The binder covers a surface of a bacterial amidase domain-containing protein made up of an exposed strand edge, a largely hydrophobic patch on a neighboring helix, and the loops around them. The binder, an 88-residue minibinder, lays its fourth strand along that edge and its second helix across the patch. All structures and effects on binding described here are computed by a prediction model, not measured in a laboratory.

Target sequence: MRRPTIPRKNTMSQATALRPEPWRHLAELGAMAPGGDFVLEPIASGPLDGLTFAIKDLFDVAGRVTGCGNPDWLRTHQPAIEYAESVGKLLAAGARAIGKTITDEMAFSLNGQNFHYGTPRNSAAPDRIPGGSSAGSASAVAGGACDFALGTDTGGSVRIPAALNGIFGIRPSHGVVDDRGVMVLARSFDTVGWFARNADLLARVGNVLLPPDSGDAAEFAQV

Starting binder sequence: MIRLRYVELENLPPVVEDPANDDLRRTREIPVPGDLSERQTLRLLVRLIEELAREGKAVEVAEAYQPRTGRRTQITPGPSPEDLAAAS

Computed backbone of the complex, before any changes:
Amino acid sequence: MRRPTIPRKNTMSQATALRPEPWRHLAELGAMAPGGDFVLEPIASGPLDGLTFAIKDLFDVAGRVTGCGNPDWLRTHQPAIEYAESVGKLLAAGARAIGKTITDEMAFSLNGQNFHYGTPRNSAAPDRIPGGSSAGSASAVAGGACDFALGTDTGGSVRIPAALNGIFGIRPSHGVVDDRGVMVLARSFDTVGWFARNADLLARVGNVLLPPDSGDAAEFAQV
Amino acid sequence: MIRLRYVELENLPPVVEDPANDDLRRTREIPVPGDLSERQTLRLLVRLIEELAREGKAVEVAEAYQPRTGRRTQITPGPSPEDLAAAS
């Protein structure tokens, strides 16, 4: 038997500032994937209200082609019919997507350098590579374009760019985050992870993406 | 088993993976008393990262391995703004 959930928030933050199209910041960082110049509004209010995120171009976004860092792949594949499960969960939790980010080509490297689309900026060390293959997502968070970002990690593709860009990154245990709608590289190892600028945000996203356990509405005070 | 690889903040390099700094790295190991959910594991790792930061220790990698379930969770913390400023 489940406990009652937290009521939906009805209060809007007061809007006080000009808001450039957030995907333009992705483009300025060199982090925006082709066709990544869009915004997805939240589907519902929830624990991620007011937060923004970017989506590695290995995750399906309904109505858009998942490009996988390769222009031939982009041209020869059809728009996704559905959102990747993780993307849908984030939108349902109140988060706003601000665009798609560059991956290393077909997710096969860890340097963050894409022959076709370039190398996203490493804001923590602009003269150095950003790491990959989740290069654009790490760059987006480190450069301040969004609060958090989705990535994938098969052999270090969240952990390495998180370290090199100086941000938090998590690789959860394999199989615990629903990876439907994410391009498969090595099914036995592929893991959805994410980046955030601080530990509190990392945990807030985890409370949406990771499976619930008994008493998840209770505080994380037990340690 | 939880493993926290760290350096003292006064010795923090700008690039975490520089092998020239291997002799500055230390490891703290903490047993896990029972099976933790993934959410519990995330929260524990974050808490330990923050605790070491208050001790003047910059965690580079925090990992929890739970042999009974096969779960392995890894968090790579970012350097604080103070740490980035010290590296410039």
């Amino acid at each position: 038997m489940r406990r009652p959930t937290i009521p939906r928030k009805n209060t809007m933050s007061q809007a006080t500032a000009l808001r450039p199209e957030p995907w333009r910041h992705l483009a300025e960082l060199g982090a925006m994937a082709p066709g990544g110049d869009f915004v997805l509004e939240p589907i519902a209010s929830g624990p991620l209200d007011g937060l923004t995120f970017a989506i590695k171009d290995l995750f399906d976004v309904a109505g858009r082609v998942t490009g996988c860092g390769n222009p031939d792949w982009l041209r020869t594949h059809q728009p996704a019919i559905e959102y990747a499960e993780s993307v849908g969960k984030l939108l349902a939790a109140g988060a706003r997507a601000i665009g798609k980010t560059i991956t290393d080509e077909m997710a096969f490297s860890l340097n963050g350098q894409n022959f076709h689309y370039g190398t996203p900026r490493n804001s923590a060390a602009p003269d150095r590579i950003p790491g990959g293959s989740s290069a654009g997502s790490a760059s987006a968070v480190a450069g301040g374009a969004c609060d958090f970002a989705l990535g994938t990690d098969t052999g270090g593709s969240v952990r390495i760019p998180a370290a090199l860009n100086g941000i938090f990154g998590i690789r959860p245990s394999h199989g615990v985050v629903d990876d439907r709608g994410v391009m498969v590289l090595a099914r036995s190892f592929d893991t959805v992870g994410w980046f955030a600028r601080n530990a509190d945000l990392l945990a807030r996203v985890g409370n949406v993406l990771l499976p619930p356990d008994s008493g998840d509405a209770a505080e994380f005070a037990q340690v | 088993m939880i493993r926290l690889r760290y350096v003292e903040l006064e010795n923090l390099p700008p690039v975490v993976e520089d092998p020239a700094n291997d002799d500055l790295r230390r490891t703290r190991e903490i047993p896990v008393p029972g099976d933790l959910s993934e959410r519990q594991t995330l929260r524990l790792l974050v808490r330990l990262i923050e605790e070491l930061a208050r001790e003047g220790k910059a965690v580079e990698v925090a990992e929890a391995y739970q042999p009974r379930t096969g779960r392995r969770t890894q968090i790579t913390p970012g350097p604080s703004p103070e740490d980035l400023a010290a590296a410039s």

Each step alters the current lead, initially the starting design, and is compared with it. Substitutions are always in the binder and carry forward only when they produce a new lead.

In step 1, A53→R leaves predicted stability essentially unchanged. The alanine, in the second helix, has no consistent partner, whereas arginine reaches target F168. Binder E38 meanwhile loses its contact with target P172 and its hydrogen bond to the target's S173 backbone.

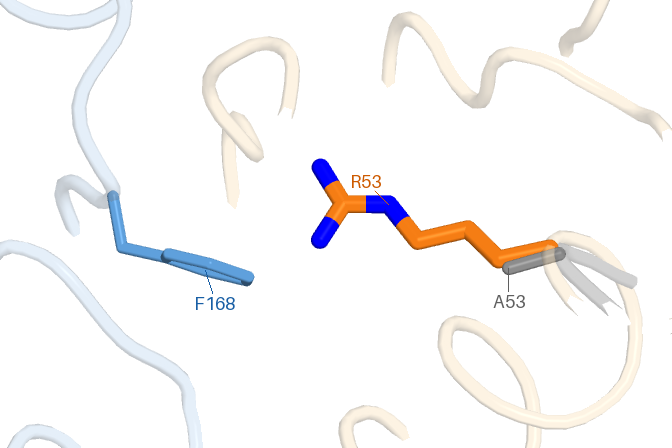
A53→R near target F168, with the old side chain in gray, the new one in orange and target residues in blue. These views use one predicted model apiece and draw its polar contacts as dashes; a bond that most other predictions lack is treated as absent in the text.

Step 2, R43→N + Q74→F, comes out level in the prediction. Helix position 43 only grazes the target with either side chain. On the strand, F74 gives up glutamine's hydrogen bond to target R159 but rests against R159 and R171, keeping the backbone pairing with R171. That pairing may matter more than the side chain.

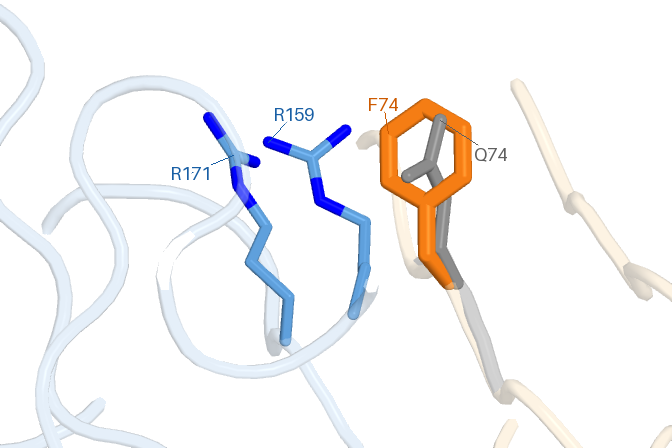
Q74→F with target R159 and R171.

S37→L + R71→W, in step 3, is predicted to destabilize the complex. Leucine at loop position 37 touches target D213, G215 and A217 but cannot make serine's hydrogen bond to D213. Strand residue W71 meets target S173 as arginine did, while binder E38 loses its hydrogen bonds to S173. The polar losses may be responsible, though neither substitution is tested alone.

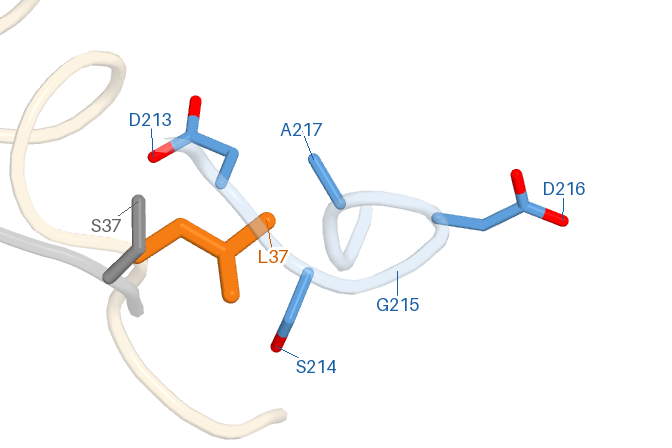
S37→L with target residues D213 to A217.

In step 4, R43→F comes out behind in the prediction. Arginine brushes target residues A221 to V223, and phenylalanine finds no lasting partner. Binder E38 also loses contacts with target P172 and S173, so the cost may be indirect.

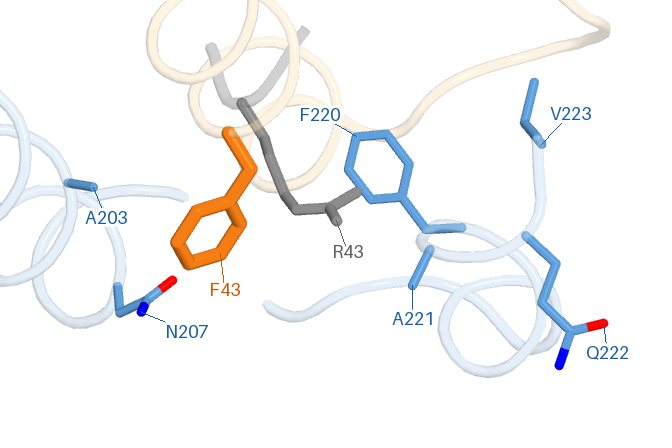
R43→F with target A203, N207 and F220 to V223.

Step 5, E38→D + I75→G, is predicted to destabilize the complex severely. In the lead, helix residue E38 hydrogen-bonds to target S173 and lies against P172, V176 and L210, while strand residue I75 sits on target I170 and L202. The variant cannot be placed reliably on the target. Aspartate shortens the reach and glycine removes a hydrophobic side chain, and either could explain the result.

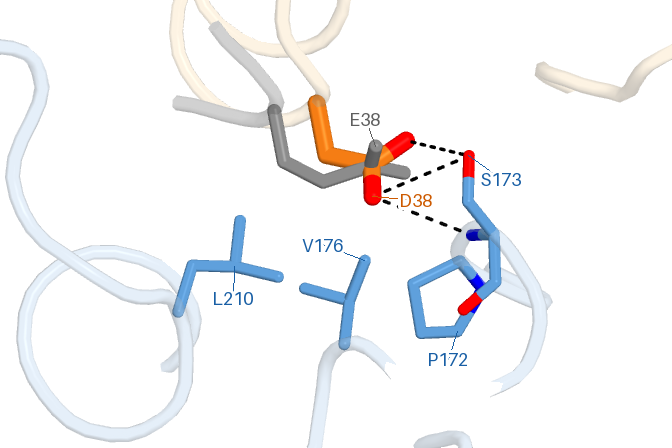
E38→D with target P172, S173, V176 and L210.

With T73→E in step 6, the design falls behind in the prediction. Both side chains touch target I170 from the strand, but threonine's hydrogen bond to target S173 disappears, along with contacts between binder E38 and S173. A long, charged side chain probably suits this partly hydrophobic spot less well than a compact hydroxyl-bearing one.

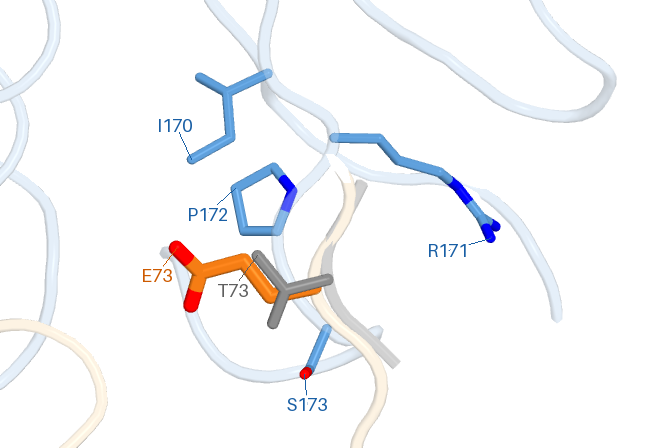
T73→E with target residues I170 to S173.

R39→H + I75→K comes out far behind in the prediction for step 7. In the lead, helix residue R39 hydrogen-bonds to the target backbone at N207, L210 and P211 and forms a salt bridge with D216. No dependable binding arrangement emerges for the variant. Histidine has less reach, and lysine brings a charge to where I75 meets hydrophobic target residues, but their effects cannot be separated.

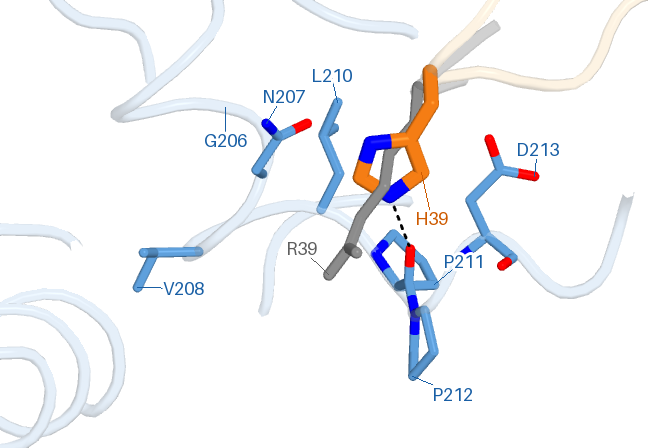
R39→H with the target segment around N207, L210 and P211.

Step 8, E38→Y + L84→I, is predicted to destabilize the complex. Tyrosine lies against target V176, L210 and P211 but lacks glutamate's hydrogen bonds to S173, and binder R71 and T73 lose their links to that serine too. Position 84, in the third helix, remains peripheral. The loss around S173 is a plausible cause, although the substitutions are only tested together.

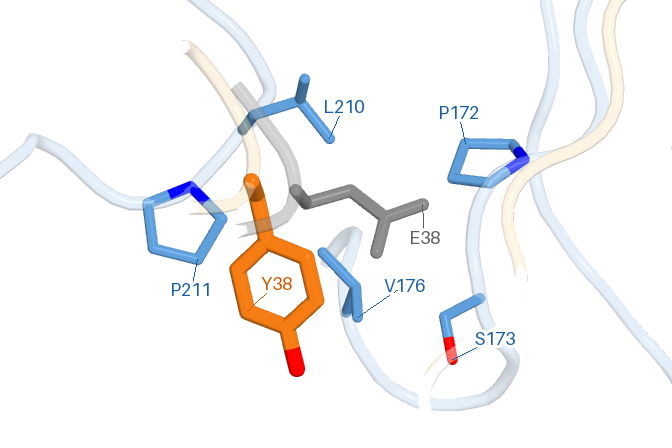
E38→Y with target P172, S173, V176, L210 and P211.

Q40→K makes no appreciable difference to predicted stability in step 9. In the second helix, glutamine skims target D213 and F220, and lysine skims only D213, forming no salt bridge despite the opposite charges.

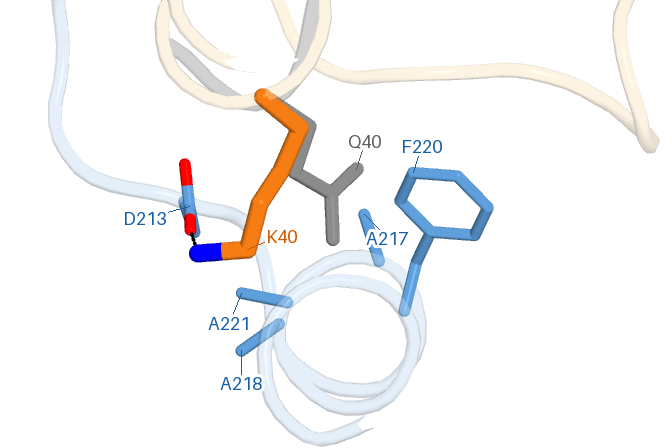
Q40→K with target D213 and F220.

In step 10, P77→V is predicted to stabilize the complex, and this design becomes the current lead. Valine contacts target F168 as proline did, while binder L42 gains target L210 and binder T76 gains target R159. Valine favors strand geometry and restores a backbone NH, so it may help the strand settle against the target.

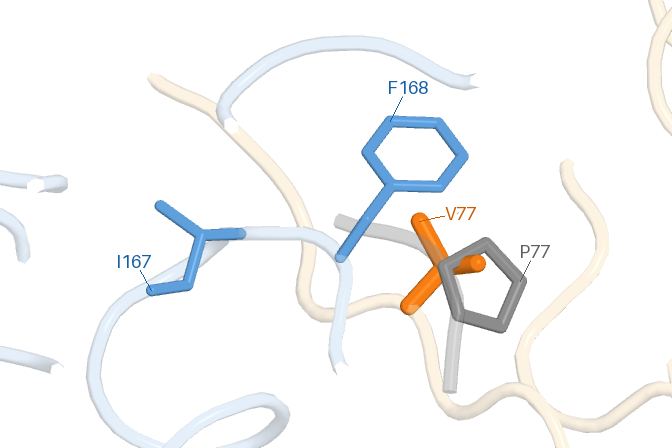
P77→V with target I167 and F168.

Step 11, D18→N, comes out even with the new lead in the prediction. Neither side chain at this loop position engages the target consistently, which may be why removing the charge matters little.

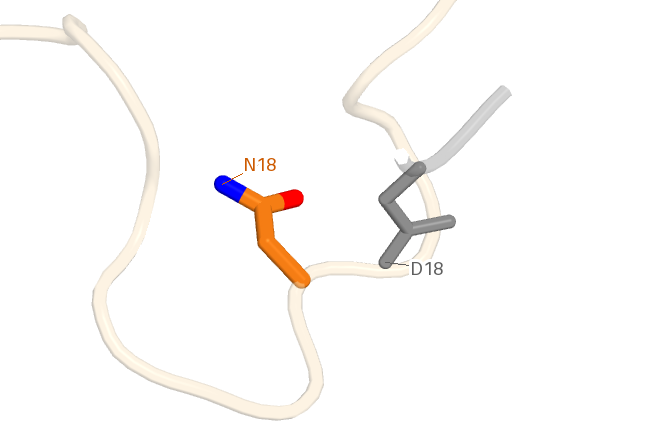
D18→N, with the old binder laid onto the new pose and no target residue close enough to draw.

Predicted stability also holds steady with S37→T in step 12. Threonine preserves the loop's hydrogen bond to target D213 and adds close contact with it. Compared with the leucine of step 3, this is consistent with a preference for a small hydroxyl side chain.

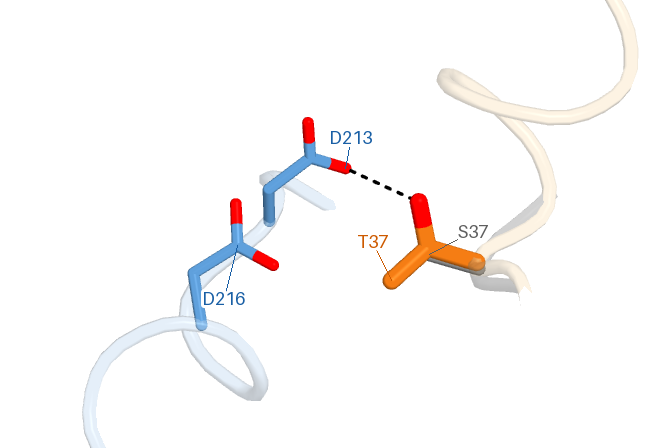
S37→T with target D213 and D216.

For step 13, R39→Q + V46→F comes out behind in the prediction. Glutamine retains the hydrogen bond to the target backbone at P211 but loses those at N207 and L210. Helix residue F46 extends beyond valine's partner, target A199, to F168, L202 and A203, yet binder L42 loses target L210 and binder T73 loses target I170. Weaker anchoring, crowding by the ring, or both could be responsible.

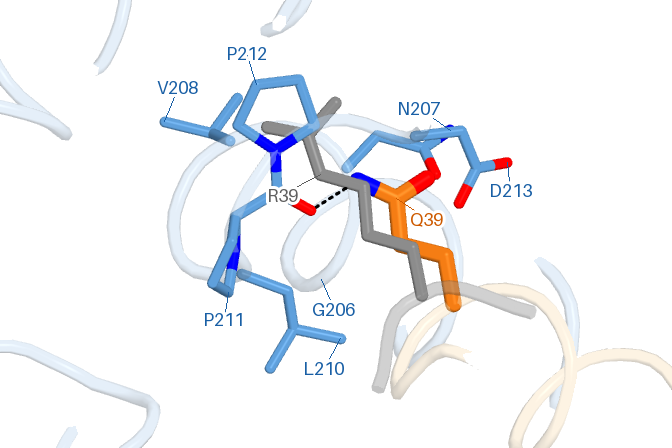
R39→Q with the target segment around N207, L210 and P211.

T76→V, in step 14, has a neutral predicted effect. The similarly shaped valine keeps the strand's contacts with target R159 and A163 and its backbone pairing with G169, suggesting that the hydroxyl is dispensable.

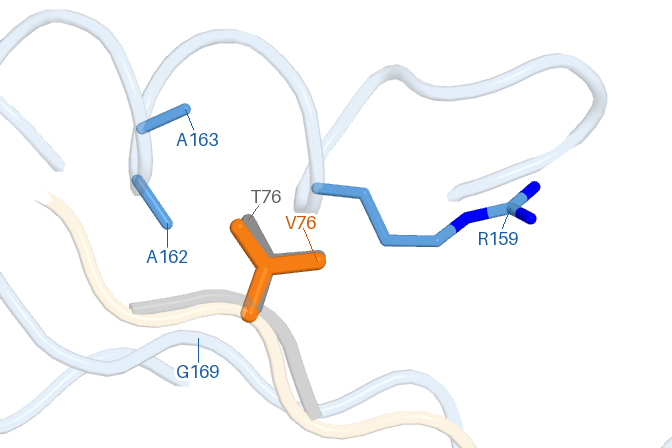
T76→V with target R159, A162, A163 and G169.

In step 15, P13→L + A53→R is predicted to stabilize the complex and gives a new lead. Neither loop position 13 nor helix position 53 holds a consistent target contact before or after. A like-charge approach between binder E50 and target D200 disappears, but it also does so in step 14 without benefit, so the contacts do not explain the gain. A53→R alone was neutral on an earlier lead, and P13→L is never tested separately.

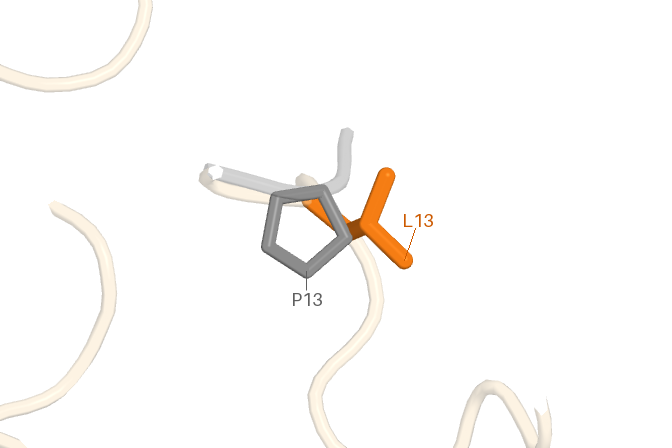
P13→L, with no target residue close enough to draw.

This design, carrying P13→L + A53→R + P77→V, is the best overall. It comes out far ahead of the starting design in the prediction, with a confidently modelled interface.

Final binder sequence: MIRLRYVELENLLPVVEDPANDDLRRTREIPVPGDLSERQTLRLLVRLIEELRREGKAVEVAEAYQPRTGRRTQITVGPSPEDLAAAS

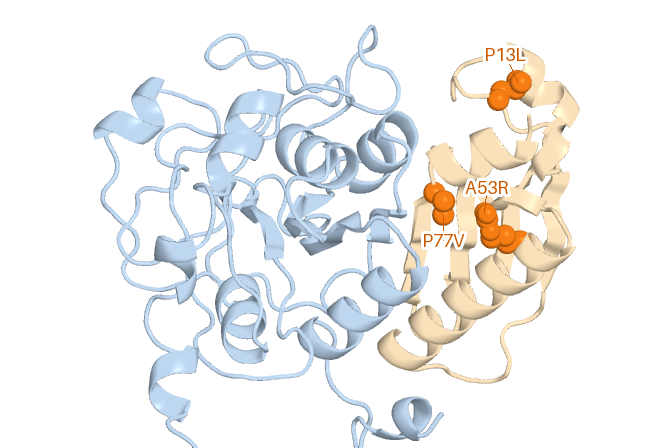
The final complex, with the target in pale blue, the binder in pale orange and side chains that differ from the start as orange spheres.

The predictions favor a binder whose strand, from R72 to the adjoining G78, pairs its backbone with target S173, R171, G169 and I167. Along it, they favor threonine at 73 for S173, hydrophobic isoleucine at 75 for I170 and L202, and valine over proline at 77 beside F168. Positions 74 and 76 appear more tolerant.

Around the second helix, the favored pattern is serine or threonine at 37 for target D213, glutamate at 38 for S173, and arginine at 39 for the backbone from N207 to P211. Binder L42 and V46 cover the hydrophobic patch formed by target I170, A199, A203 and L210. The evidence for 37, 38, 39, 46 and 75 rests largely on paired substitutions and is therefore less direct. The predictions argue against glutamate at 73 and phenylalanine at 43 and, more tentatively, against glycine or lysine at 75 and against trading the hydrogen bonds at 37 to 39 for extra nonpolar contact.